The binder covered a largely helical surface of an acyl carrier protein from Actinomycetes, where leucine, valine and tryptophan side chains formed a hydrophobic patch bordered by acidic residues. The binder was a 68-residue miniprotein. All structures and binding outcomes described here were computed, and none came from an assay.

Target sequence: MYDQIKHLLVSAFHVDVAEVAPEASLEDLGLDSLDIVELAWALETELRVRITDDELAELQQVSAIVQLAQERAANVV

Starting binder sequence: MSDRERALRLLDIAIRDYPAEGPHLIEIKEEYRRRGDEDALAFLRAELARMPGRMSPRVARVLRRLAA

The predicted pose of the binder on its target:
């Protein structure tokens, strides 16, 4: 899941691959409020994981988002 | 959330955070709200084609995603 989310951040959001780390926040990566809404959309459409933009903005940290995504991916058929 | 609900949320956030584009985004939001789902997509595509210089690249990127 981490590699999938990292790839999404790099490919769709133009995040520098060197900046993506488990402890990095979405703010550290340069994502604004519009990017966070788009990320929530991409997680649902590309990875089939439902995490809202409100949840992403609250979590902020890449590792926390990955952990929640793994938990919710396990619950999706 | 439906695509329509997601689109309205993106427009609301853009209006809040991008005051320079605010009046244009408000017009887009009102027109989008008046239309059914398929008509709203056609409107967005037409708006992007008609006024490419009236919005920032970030706002345009968001609208292009909504129109896809």

In the starting model, binder helix 1 lay across target L34, V37 and W41, while arginines on binder helix 4 paired with target D32, D35 and E38. Each variant was made from and compared with the reference, meaning the best design up to that point, initially the starting binder.

## Variant 1: position 6

The substitution R to F at position 6 replaced a helix 1 arginine that rested on target W41 and formed a salt bridge with target E44. It was predicted to improve binding and entered the reference. Binder F6 lay against target V37, E38 and W41, suggesting that covering this patch with an aromatic ring was worth more than the salt bridge. Binder M1, D3 and R65 also gained contacts, while binder V62 drew back from target L34.

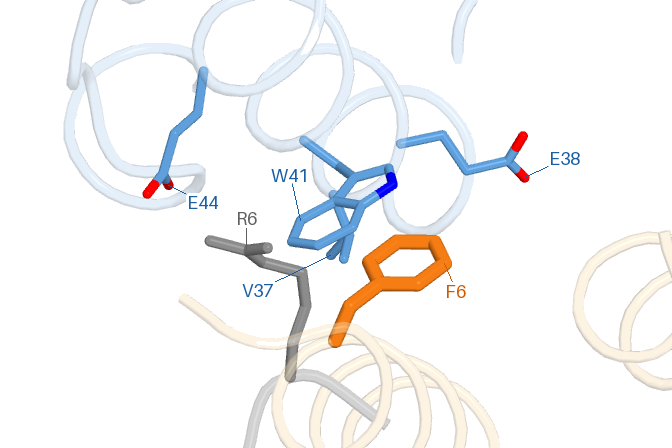
R to F at position 6, with the old side chain in gray, the new one in orange, and target V37, E38, W41 and E44 in blue. These views use one predicted model apiece and draw its polar contacts as dashes; only those that persist from model to model count as bonds in the text.

## Variant 2: position 17

In helix 1, D to Y at position 17 replaced an aspartate hydrogen-bonded to target S33. The change was predicted to destabilize the complex severely. The variant could not be placed reliably on the target, so loss of that short polar link was only a possible cause.

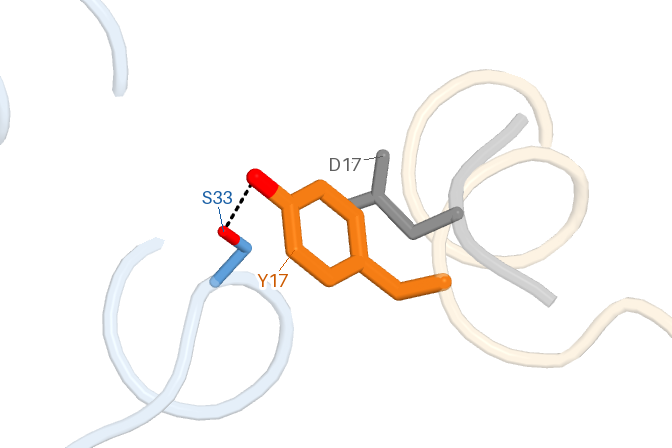
D to Y at position 17, shown with target S33.

## Variant 3: position 13

I to V at position 13 shortened a helix 1 side chain touching target S33, L34 and V37. Predicted binding was essentially unchanged, and the reference was kept. Valine reached the same residues, so the extra carbon of isoleucine appeared dispensable.

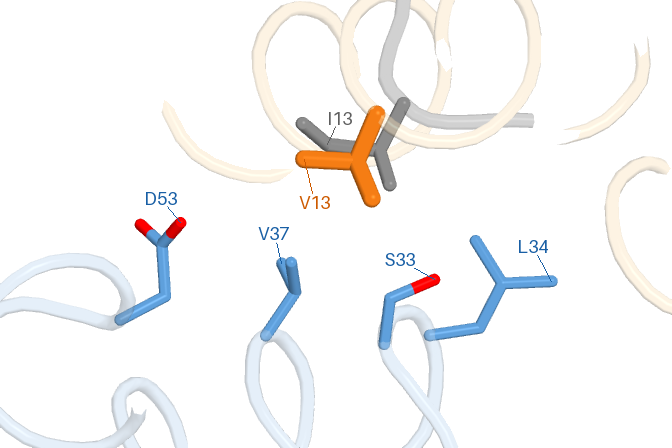
I to V at position 13, with target S33, L34, V37 and D53.

## Variant 4: position 3

D to S at position 3 altered a helix 1 residue lying against target W41. It was expected neither to help nor to hurt, and was not retained. Serine kept the contact, which apparently did not depend on a negative charge.

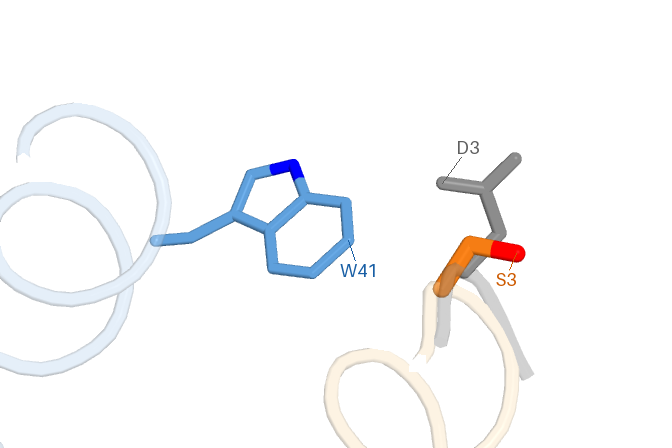
D to S at position 3, beside target W41.

## Variant 5: position 62

V to F at position 62 enlarged a helix 4 residue that only grazed target L34. This was predicted to impair binding greatly. No dependable model of the complex emerged, although the ring may have been too bulky for the site.

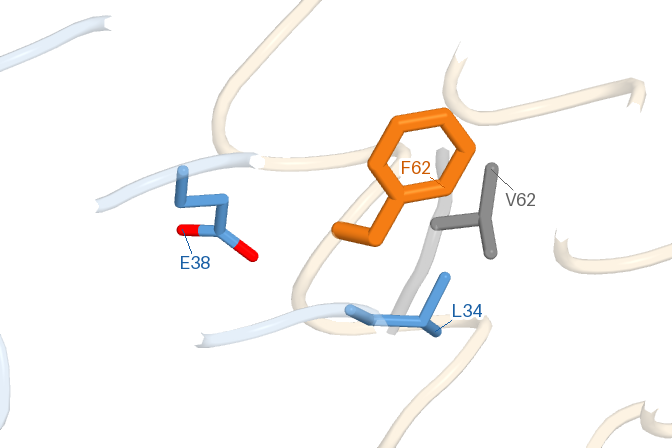
V to F at position 62, laid onto the earlier design's pose, with target L34 and E38.

## Variant 6: positions 1, 3 and 13

This variant combined M to Q at position 1, D to R at position 3 and I to V at position 13. Binder M1 and D3 had touched target W41, the M1 backbone had hydrogen-bonded to target E44, and binder I13 had met target S33, L34 and V37.

Together the substitutions were predicted to stabilize the complex, and all were carried forward. The contacts stayed the same and offered no explanation. A more positive binder may have suited the acidic target, but no single substitution could be credited, and the valine alone had been neutral.

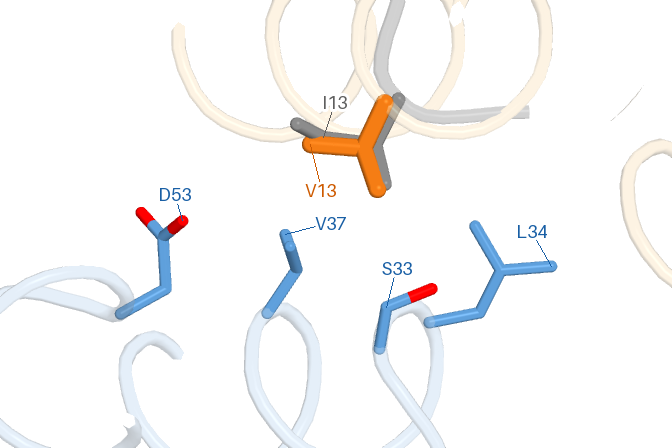
I to V at position 13, shown with target S33, L34, V37 and D53.

## Variant 7: position 68

A to Q at position 68 changed the binder's C-terminal residue, which had no persistent contact with the target. The substitution was expected to help and was adopted. Glutamine made no lasting contact either, leaving the gain unexplained.

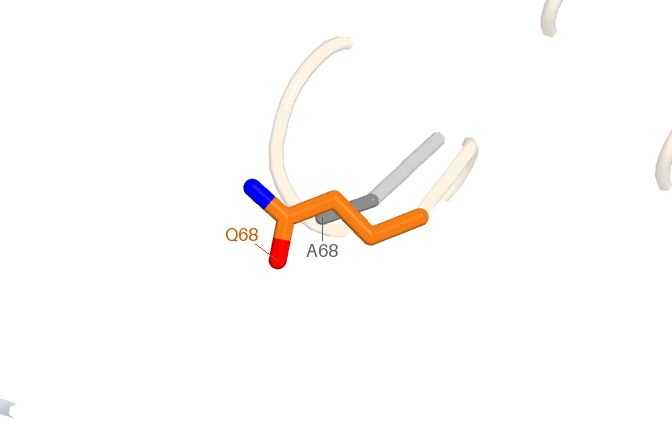
A to Q at position 68, with no target residue near enough to be drawn.

## Variant 8: position 52

P to G at position 52 replaced a loop residue outside the interface. Binding was predicted to improve, and this variant became the reference. Glycine also stayed clear of the target. A more flexible loop might have let the helices settle differently, but the contacts gave no evidence of it.

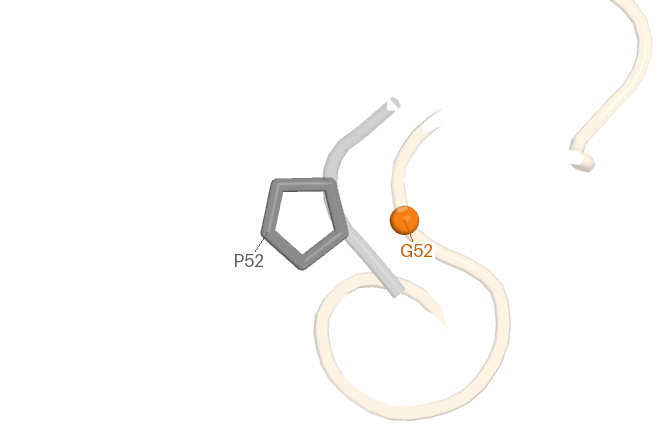
P to G at position 52, with no target residue in drawing range.

## Variant 9: positions 3 and 61

R to E at position 3 was paired with R to H at position 61. Binder R3 had touched target W41, while binder R61, in helix 4, had formed salt bridges with target D32 and D35 and leaned on L34. The pair was predicted to destabilize the complex strongly.

Binder E3 still met target W41, but H61 only brushed target E38, and binder R58 took over the former partners of R61. Losing positive charge against an acidic surface was a likely cause, though the two effects could not be separated.

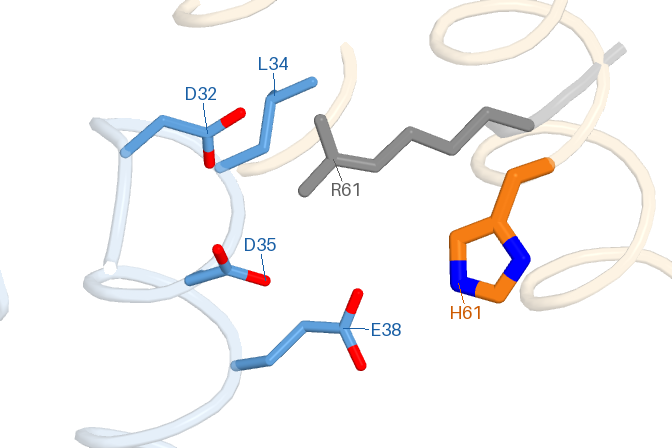
R to H at position 61, with target D32, L34, D35 and E38.

## Variant 10: position 14

A to L at position 14 enlarged a helix 1 residue in marginal contact with target L34. It was expected to hurt considerably. Leucine packed against target L34, and binder R16 and R58 gained contacts, but binder Q1 lost target W41 and E44, and binder V13 lost target V37. The added bulk may have shifted helix 1 on the patch.

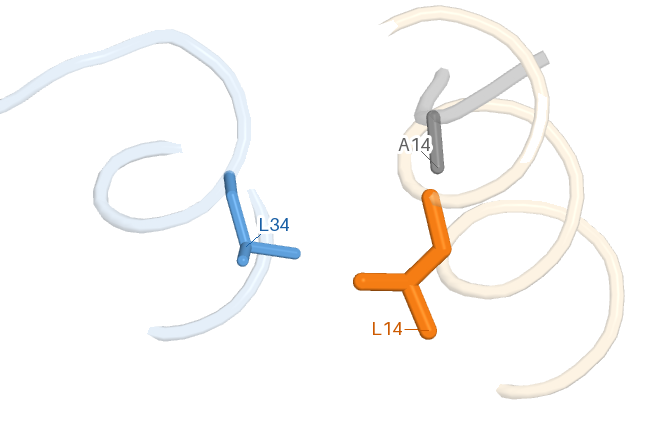
A to L at position 14, beside target L34.

## Variant 11: position 6

F to A at position 6 removed the ring covering target V37, E38 and W41. The substitution was predicted to impair binding sharply. Alanine reached only target W41, binder Q1 lost its contacts, and binder R9 left target V37. A new hydrogen bond from binder Y18 to target D32 apparently could not make up for the missing hydrophobic surface.

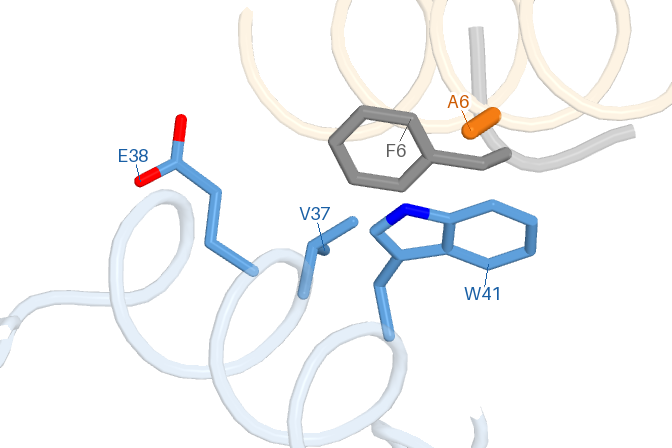
F to A at position 6, with target V37, E38 and W41.

## Variant 12: position 14

A to F at position 14 put a ring where alanine had scarcely reached target L34. Binding was predicted to be impaired, though less than with leucine. Binder F14 and R58 both settled against target L34. These added contacts did not explain the loss, but both results at this position suggested that a small residue fitted best.

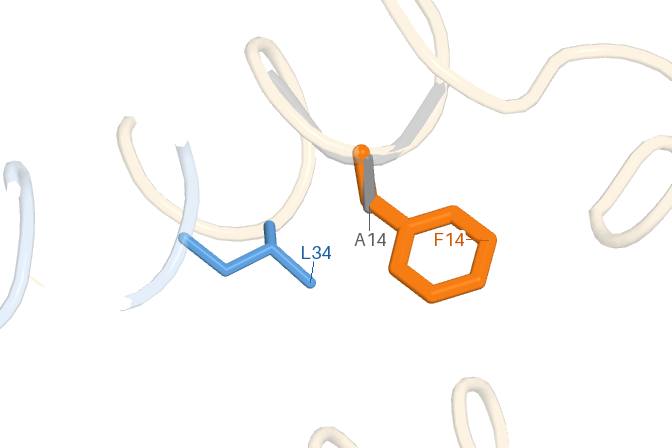
A to F at position 14, beside target L34.

## Variant 13: position 62

V to A at position 62 trimmed the helix 4 residue that lightly touched target L34. This was predicted to destabilize the complex. Alanine skimmed target L34 and E38, and binder R61 lost target D32 and L34 as binder R58 moved in. Valine may have been the size that held helix 4 in place, since larger and smaller replacements both fared worse.

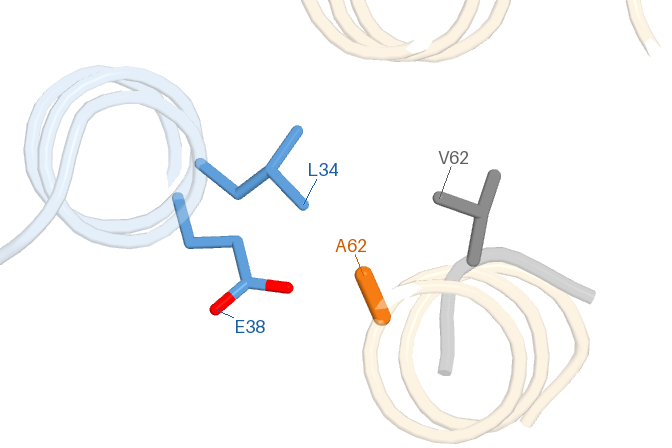
V to A at position 62, with target L34 and E38.

## Variant 14: positions 1, 9 and 61

The substitutions were Q to F at position 1, R to D at position 9 and R to E at position 61. Binder Q1 had contacted target W41 and E44. Binder R9 had touched target V37 and paired with D53 and D54, while binder R61 had touched target L34 and paired with D32 and D35. The combination was expected to hurt badly.

Binder F1 lay against target W41, E44 and R50, but binder D9 sat near the like charge of target D53, and binder E61 held no stable contact. The charge reversals probably dominated, although none of the changes was tested alone.

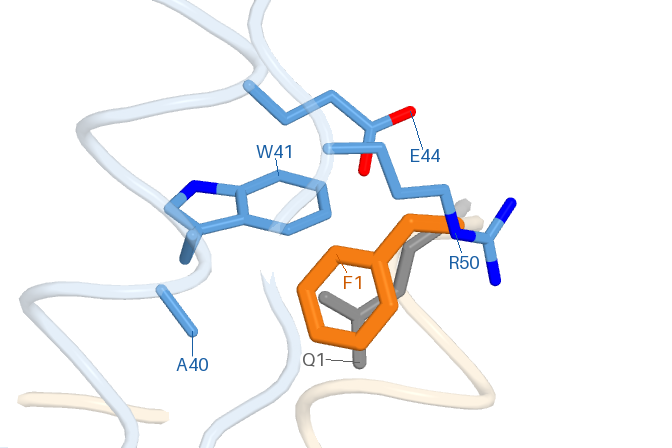
Q to F at position 1, with target A40, W41, E44 and R50.

## Variant 15: positions 10 and 36

L to M at position 10 accompanied G to P at position 36. Binder L10, in helix 1, had rested on target L34 and V37, whereas binder G36 lay in a loop off the interface. The pair was predicted to stabilize the complex, and both joined the reference.

Binder M10 kept the leucine's contacts and also reached target E38, while binder P36 remained apart from the target. Methionine may have fitted the surface more closely, or proline may have stiffened the loop; their contributions were not isolated.

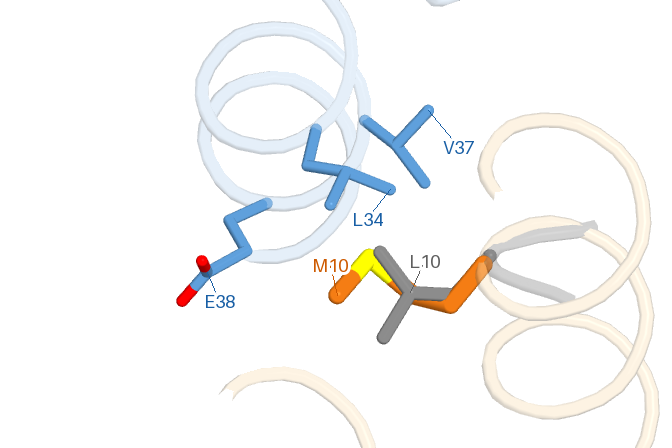
L to M at position 10, with target L34, V37 and E38.

## Variant 16: position 61

R to P at position 61 replaced the arginine that bridged to target D32 and D35 and touched L34. A large destabilization of the complex was predicted. Proline made no sustained contact with the target, and besides removing the salt bridges it may have distorted helix 4.

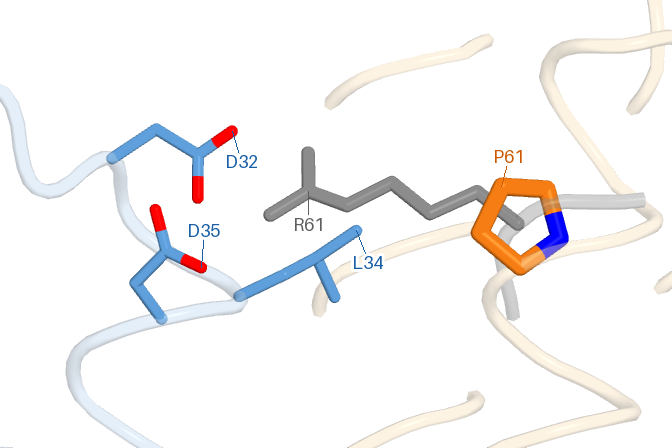
R to P at position 61, with target D32, L34 and D35.

## Variant 17: position 61

R to Y at position 61 exchanged the same partner of target D32, L34 and D35 for an aromatic residue. It was predicted to impair binding severely. Tyrosine lay against target E38 and hydrogen-bonded to it, while binder R58 picked up the vacated contacts. That arrangement seemed a poor substitute for an arginine at position 61 itself.

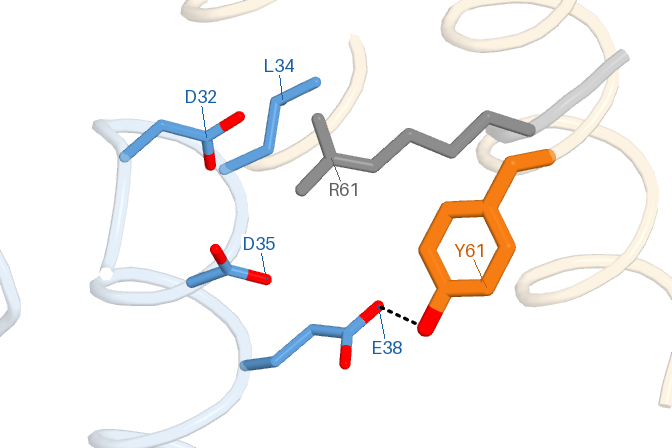
R to Y at position 61, with target D32, L34, D35 and E38.

## Variant 18: position 6

F to D at position 6 put an acid in place of the ring on target V37, E38 and W41. This was expected to hurt greatly, and the binder's placement became uncertain. Aspartate probably both left the hydrophobic patch uncovered and repelled the nearby target glutamates.

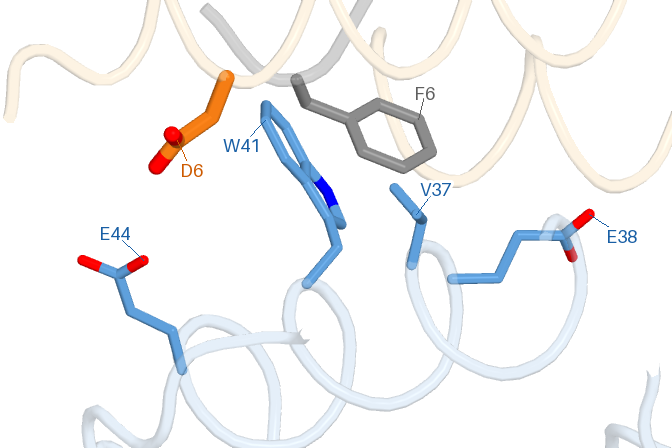
F to D at position 6, with target V37, E38, W41 and E44.

## The resulting design

Variant 15 was the best design overall and was predicted to bind far better than the starting binder, with a confidently modelled interface. Its retained substitutions gave binder Q1, R3, F6, M10, V13, P36, G52 and Q68.

Final binder sequence: QSRREFALRMLDVAIRDYPAEGPHLIEIKEEYRRRPDEDALAFLRAELARMGGRMSPRVARVLRRLAQ

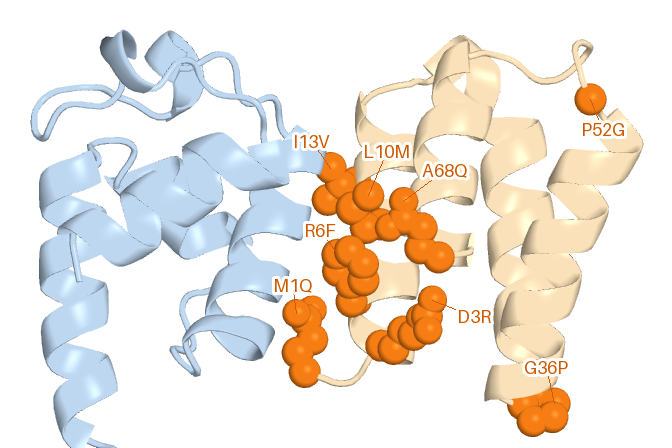
The whole final complex, with the target in pale blue, the binder in pale orange and the side chains that differ from the start as orange spheres.

## What the target wants from a binder

The predictions favored a hydrophobic face on binder helix 1: an aromatic ring at position 6 over target V37 and W41, methionine at position 10 (tested only alongside P36), and valine or isoleucine at position 13 against target L34 and V37. Around this face they favored arginines opposite the acidic border, with binder R61 at target D32 and D35, binder R9 at target D53 and D54, and binder R65 at target E38. The evidence was strongest for R61, since R9 was changed only in combination and R65 never. Binder D17, hydrogen-bonded to target S33, was preferred to tyrosine, and binder G52 and Q68 were favored without any direct contact.

The predictions argued against small or acidic residues at binder position 6, bulky ones at position 14, and either enlarging or trimming the valine at position 62. They also disfavored trading interface arginines for neutral or acidic residues, even when other contacts formed in their place.